# Shaping a minibinder against a putative pre-16S rRNA nuclease

Our target is a putative pre-16S rRNA nuclease from Planctomycetota. Its site combines strands, an adjoining loop and nearby helices. The binder has 77 residues and faces this surface with two helices.

Target sequence: MPTTTTTAEDGFPATGRLASVDYGTVRIGVAICDPDWILASPLEVHPVSTPEKDAQYFIDLAKSERIAAWVVGLPIHCDGGESDKSKESRKFAAWLKETTGLPTRLFDERFTTVAANAKIRQGKTTRKKTKQRVDAVAAQVLLESFLEACRYRGELAGHCLEDSTSDESLDDA

Starting binder: MSERERRLRRIENQLFFLEIRRKQYREDIIQLRRLLRKPGSPRREIRLEIRKIRFLIAFIKRRLRDFRRERRRVKAQ

The predicted pose of the binder on its target:
Amino acid sequence: MPTTTTTAEDGFPATGRLASVDYGTVRIGVAICDPDWILASPLEVHPVSTPEKDAQYFIDLAKSERIAAWVVGLPIHCDGGESDKSKESRKFAAWLKETTGLPTRLFDERFTTVAANAKIRQGKTTRKKTKQRVDAVAAQVLLESFLEACRYRGELAGHCLEDSTSDESLDDA
Amino acid sequence: MSERERRLRRIENQLFFLEIRRKQYREDIIQLRRLLRKPGSPRREIRLEIRKIRFLIAFIKRRLRDFRRERRRVKAQ
């Protein structure tokens, strides 16, 4: 059978503008790419607020930037264990998918080569960069790594928003 | 913050990032050309990387033009 049913609920596109989200309890980093997945760039940092204001922010962002799908970072321990941060990221990704109605994937943040190169290159630039511009770099590295993984594999990277356990049913939404 | 102010901030951040990225790619081409001159270098792979980076630079230049135009438009509102 074709795999259409797995992509139907996930629905993650092969093209179209993506945004990545580096989830945090105080601040959320956002990056975006072009619709052809050529280049990821940092967009902004969103200060965490009330759930209602955060929902409106992501709904408005998805509309204004014409976002087709989300990529949420998944901070897994090097030993493969689930951390409290990774559990919170899974909850946030599910919330983001439900709130915006857009396909959402998790992506393992352990790919550090792009992050290391980005930090080395940032050390060569002037000090005049503002902290706020730099704060979205983690989200940009996440999105770059996702796009590179997709190109290398020749297929979508990341993980569908399956609940981490089979003892919790998924919504049909 | 107003929608206009938010849009301008996003545009300025994109311009800043793209200028830095273009400079970095130009430096990468310089280093790849130096590597290309070394005996035994993987010439085919290096030339492919140079072509890829040239495409990315051209793409960045187009994005810079588009964002600069959008900045003018938003500021005129």

At the outset, binder helix 1 lies against the target strand running from A40 to E44, while helix 2 meets the target loop carrying I38 and L39. Nothing here has been tested at the bench: the structures and all effects on binding are a model's predictions. Each design is made from the current lead and compared with it, and every change is in the binder.

## 1. R4K, Q14L and Q24N

What happens when helix 1 takes R4K, Q14L and Q24N together? Predicted binding is about the same, so the starting design stays. Q14 hydrogen-bonds to target S41 and the P42 backbone, whereas L14 rests against target L43. Positions 4 and 24 make little or no contact either way. The binder also shifts, so the individual effects are hard to separate.

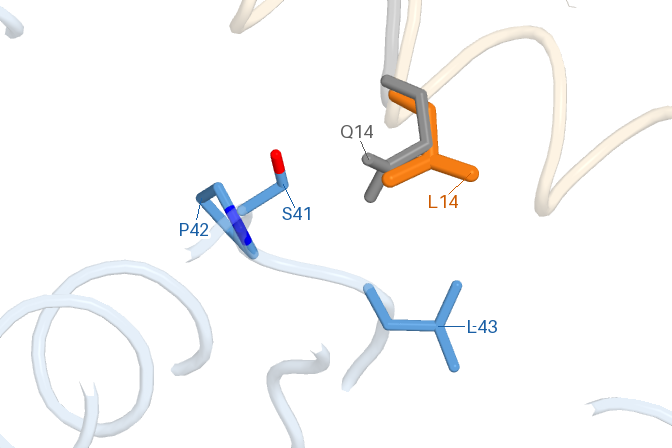
Q14L, with the old side chain in gray, the new one in orange and target S41, P42 and L43 in blue. Throughout, dashed lines are the polar contacts of just the one model drawn; the text counts only contacts that most of the models share.

## 2. F55I

How does F55I fare in helix 2? It brings a predicted loss. F55 lies against target I38, and with isoleucine the binder cannot be placed reliably. Both side chains are hydrophobic, so the ring's shape or reach probably matters.

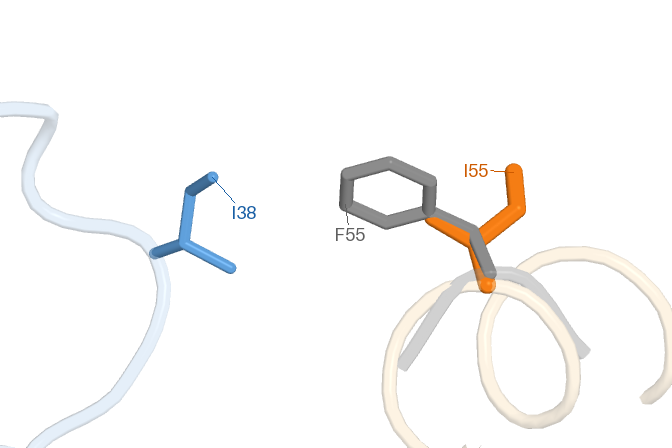
F55I beside target I38.

## 3. F17V

And F17V, in helix 1? The calculation strongly disfavors it. F17 covers target A40, S41, P42 and Q140, while the valine design finds no convincing position. Valine is probably too short to span that surface.

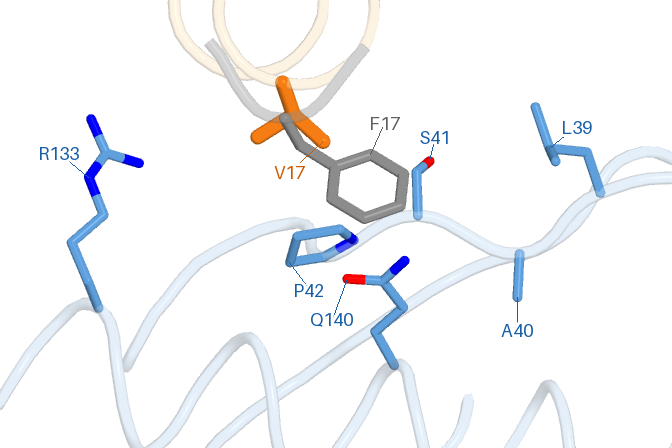
F17V with target L39 to P42, R133 and Q140.

## 4. Q14L

What does Q14L do alone? It gives a predicted gain and becomes the current lead. Leucine gives up glutamine's hydrogen bonds and nestles against target I32 and L43, a nonpolar patch that seems to suit it better. In the first design, R4K, Q24N or both apparently masked this benefit.

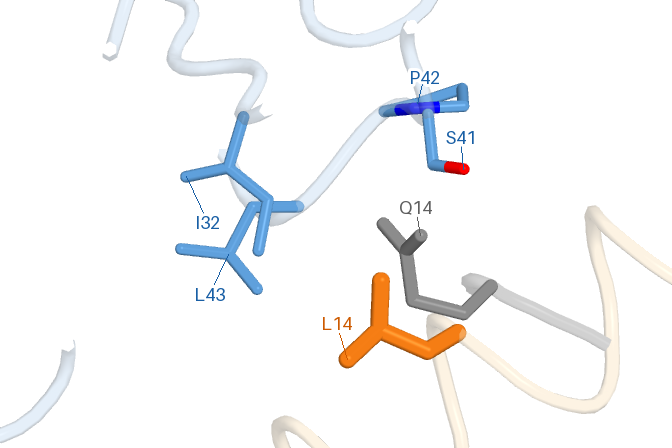
Q14L with target I32, S41, P42 and L43.

## 5. L14V

What if the same position takes valine, L14V? A large predicted loss follows. Leucine reaches target I32 and L43, but valine leaves the binder's placement uncertain. Being nonpolar seems insufficient: valine is shorter, branches next to the backbone and is less comfortable in a helix.

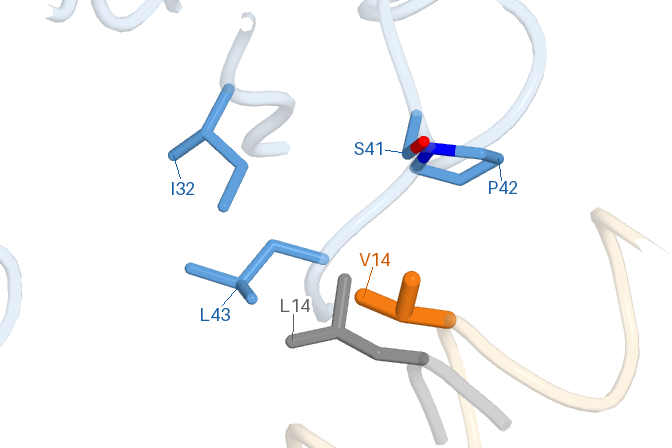
L14V near target I32 and S41 to L43.

## 6. F17W

What does a larger ring, F17W, do? The prediction hardly moves, and the change is not kept. In the current lead, F17 rests on target P42, and tryptophan extends to target R133 and V137 as well. The contacts do not explain why that wider coverage earns nothing.

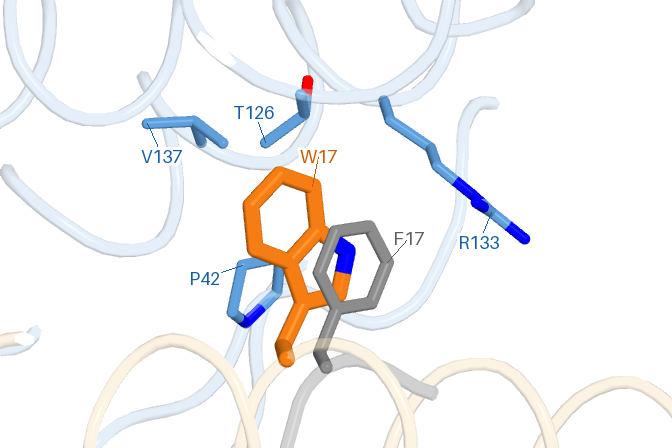
F17W with target P42, T126, R133 and V137.

## 7. R10L, N13D and L14Q

How do R10L, N13D and L14Q fare together? They are heavily disfavored by the calculation, with no dependable binding arrangement. In the current lead, R10 lies along target L43 and E44, forms salt bridges with E44 and E65, and hydrogen-bonds to S64. Binder N13 hydrogen-bonds to the target's L43 backbone.

Removing a positive charge and adding a negative one near these glutamates is plausibly costly, and L14Q undoes the earlier gain. We cannot divide the loss among them.

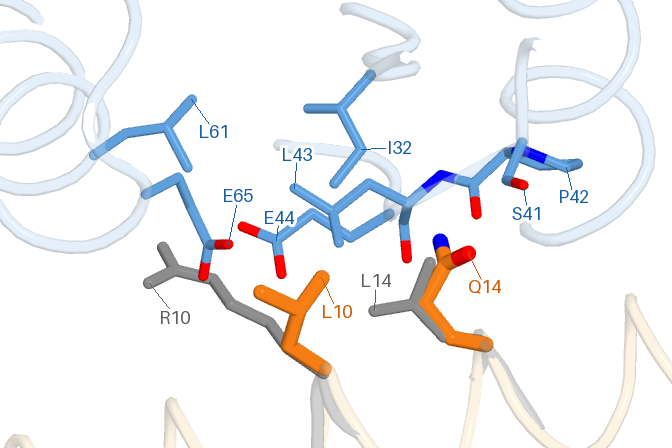
R10L and L14Q, overlaid on the earlier design's pose, with target I32, S41 to E44, L61 and E65.

## 8. F17W, L18Y and I20V

What about combining F17W, L18Y and I20V in helix 1? The predicted gain is large, and all three changes enter the current lead. Where F17 meets target P42, W17 also reaches T130, R133 and V137. L18 only grazes target L39 and S41, but Y18 settles against them. V20 meets target T126, whereas I20 has no consistent partner.

Since F17W alone was neutral, the gain seems to need at least one of its companions, perhaps working with the tryptophan.

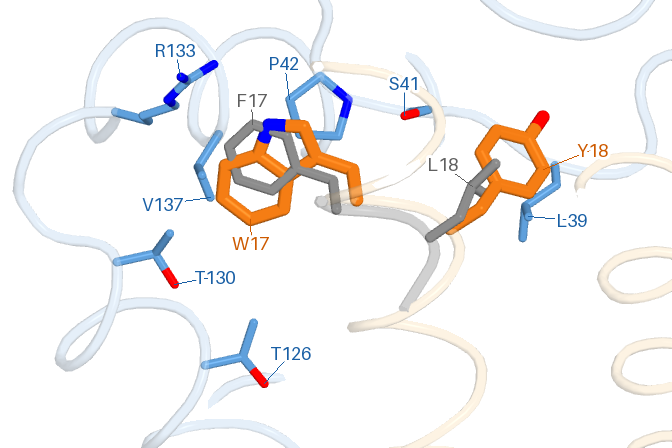
F17W and L18Y with target L39, S41, P42, T126, T130, R133 and V137.

## 9. L56F

In helix 2, what comes of L56F? The calculation disfavors it, so leucine stays. L56 just brushes target I38, while phenylalanine presses against both I38 and L39. These contacts leave the loss unexplained, and show that touching more of the target need not help.

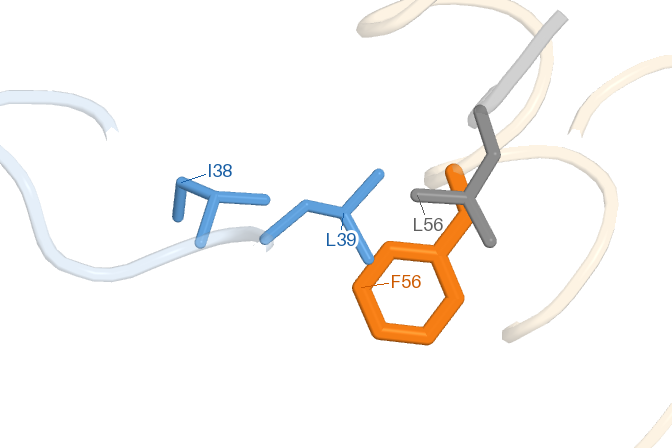
L56F beside target I38 and L39.

## 10. W17L, V20H and R21V

What would you expect from W17L, V20H and R21V? Together they cause a large predicted loss, and the model cannot seat the binder with confidence. They remove the ring covering target P42 and its neighbors, alter the contact with target T126, and replace an arginine that touches target L39, hydrogen-bonds to the A40 backbone and pairs with E144. Shrinking position 17 recalls F17V, but any of the three could contribute.

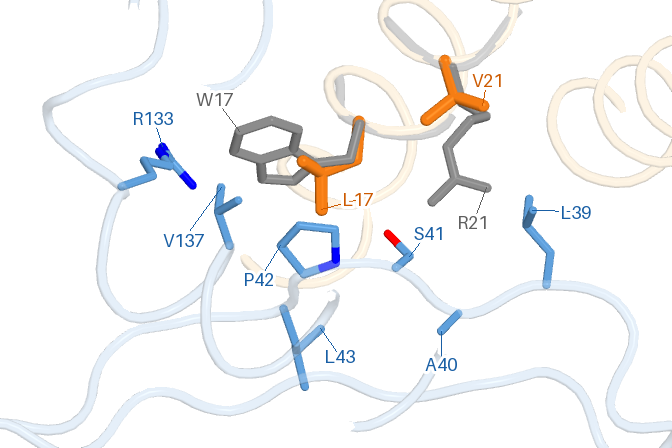
W17L and R21V, overlaid on the earlier design's pose, with target L39 to L43, R133 and V137.

## 11. Y18I

How does position 18 respond to Y18I? It is strongly disfavored by the calculation. Tyrosine lies against target L39 and S41, while isoleucine only skims S41. The binder shifts, separating W17 from target R133 and F55 from target I38. This suggests that Y18 helps position both helices.

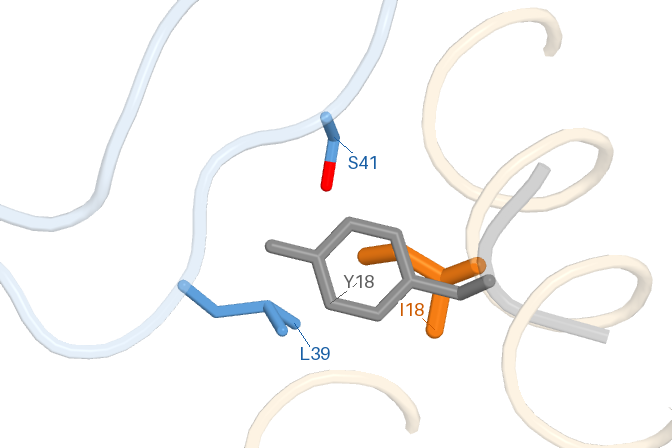
Y18I beside target L39 and S41.

## 12. L14Y

What does an aromatic ring do at position 14, with L14Y? Predicted binding stays roughly level, and leucine is retained. Tyrosine keeps the contacts with target I32 and L43, and also touches and hydrogen-bonds to E65. Binder R10 moves its packing from target E44 to E65, and Y18 loses target S41. These exchanges may cancel.

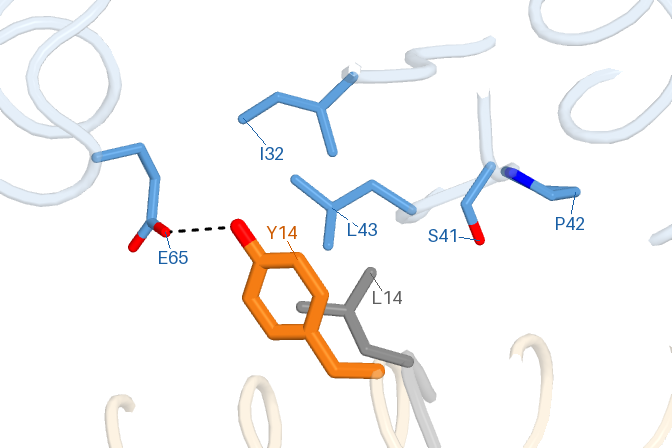
L14Y with target I32, S41 to L43 and E65.

## 13. F55Y

Does adding a hydroxyl through F55Y matter? The calculation sees little difference, so F55 remains. Either ring rests on target I38. Taken with F55I, this suggests that the ring is the useful feature.

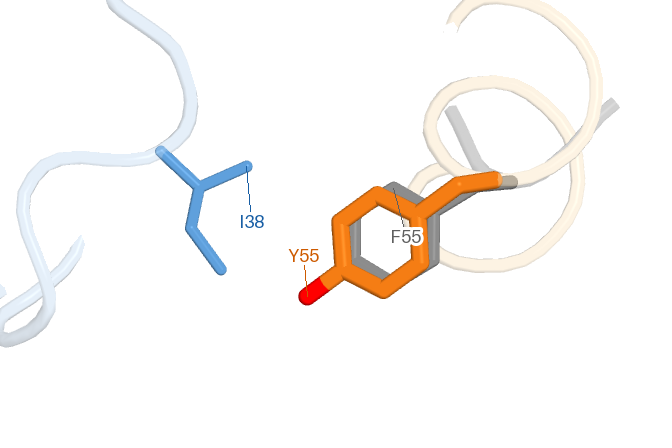
F55Y beside target I38.

## 14. R9H, Y18E and Q24M

Where do R9H, Y18E and Q24M take us? To a large predicted loss, with no trustworthy placement of the binder. In the current lead, R9 has no lasting target contact and Q24 only brushes target Q122 and G123. That makes Y18E the likeliest cause, since it replaces the ring against target L39 and S41 with a charged group, although this design does not isolate it.

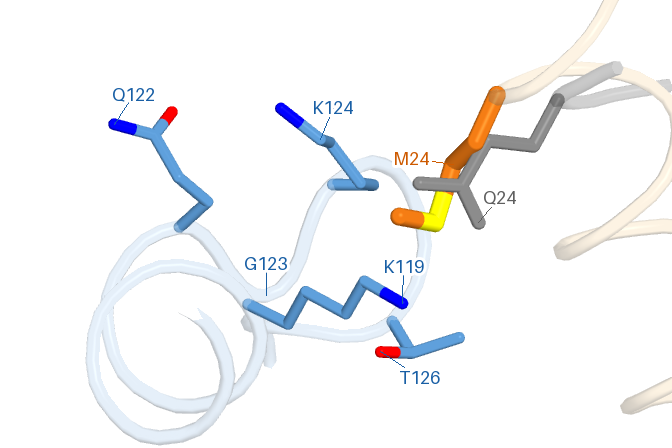
Q24M with target K119, Q122, G123, K124 and T126.

## 15. R21M

What follows from R21M in helix 1? The calculation favors it, and it joins the current lead. Methionine forfeits arginine's salt bridge to target E144 and hydrogen bond to the A40 backbone, but keeps contact with L39 and adds S41. A flexible nonpolar chain may fit better here, since polar interactions must repay the cost of shedding water.

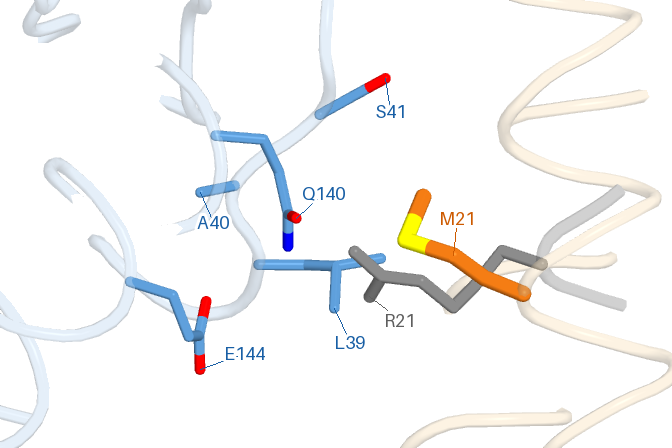
R21M with target L39, A40, S41, Q140 and E144.

## 16. Y18I alongside M21

With methionine now nearby, how does Y18I fare? Again there is a large predicted loss, and tyrosine stays. Its packing against target L39 and S41 gives way to glancing contact, and the binder shifts. M21 apparently cannot stand in for the ring, despite sharing its partners.

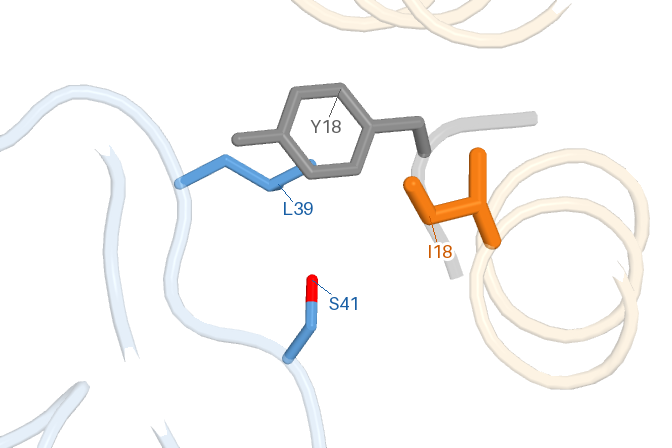
Y18I with target L39 and S41.

## What this target wants

The best design overall is design 15, which carries Q14L, F17W, L18Y, I20V and R21M. It shows a large predicted gain over the start, and its interface is modelled with confidence.

Final binder: MSERERRLRRIENLLFWYEVMRKQYREDIIQLRRLLRKPGSPRREIRLEIRKIRFLIAFIKRRLRDFRRERRRVKAQ

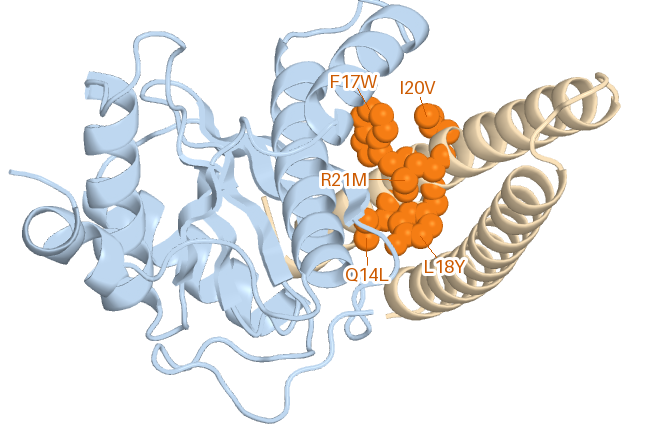
The final complex, with the target in pale blue, the binder in pale orange and side chains that differ from the start as orange spheres.

The predictions favor a largely hydrophobic face on binder helix 1. Position 14 needs enough reach for target I32 and L43, with leucine and tyrosine about equal. Position 17 suits phenylalanine or tryptophan over target P42. Tyrosine at 18 and methionine at 21 share target L39 and S41.

At the polar edge, binder R10 pairs with target E44 and N13 hydrogen-bonds to the target's L43 backbone, though neither is tested alone. On helix 2, the predictions favor an aromatic ring at 55 against target I38, while the unchanged F59 and I60 cover the same loop.

They disfavor valine at 14 or 17, isoleucine at 18 or 55, and phenylalanine at 56. Acidic residues at 13 and 18 are suspect, but appear only alongside other changes. Above all, the predictions favor side chains with the reach and shape to cover the target's strand and loop, since neither hydrophobicity nor extra contact guarantees a gain.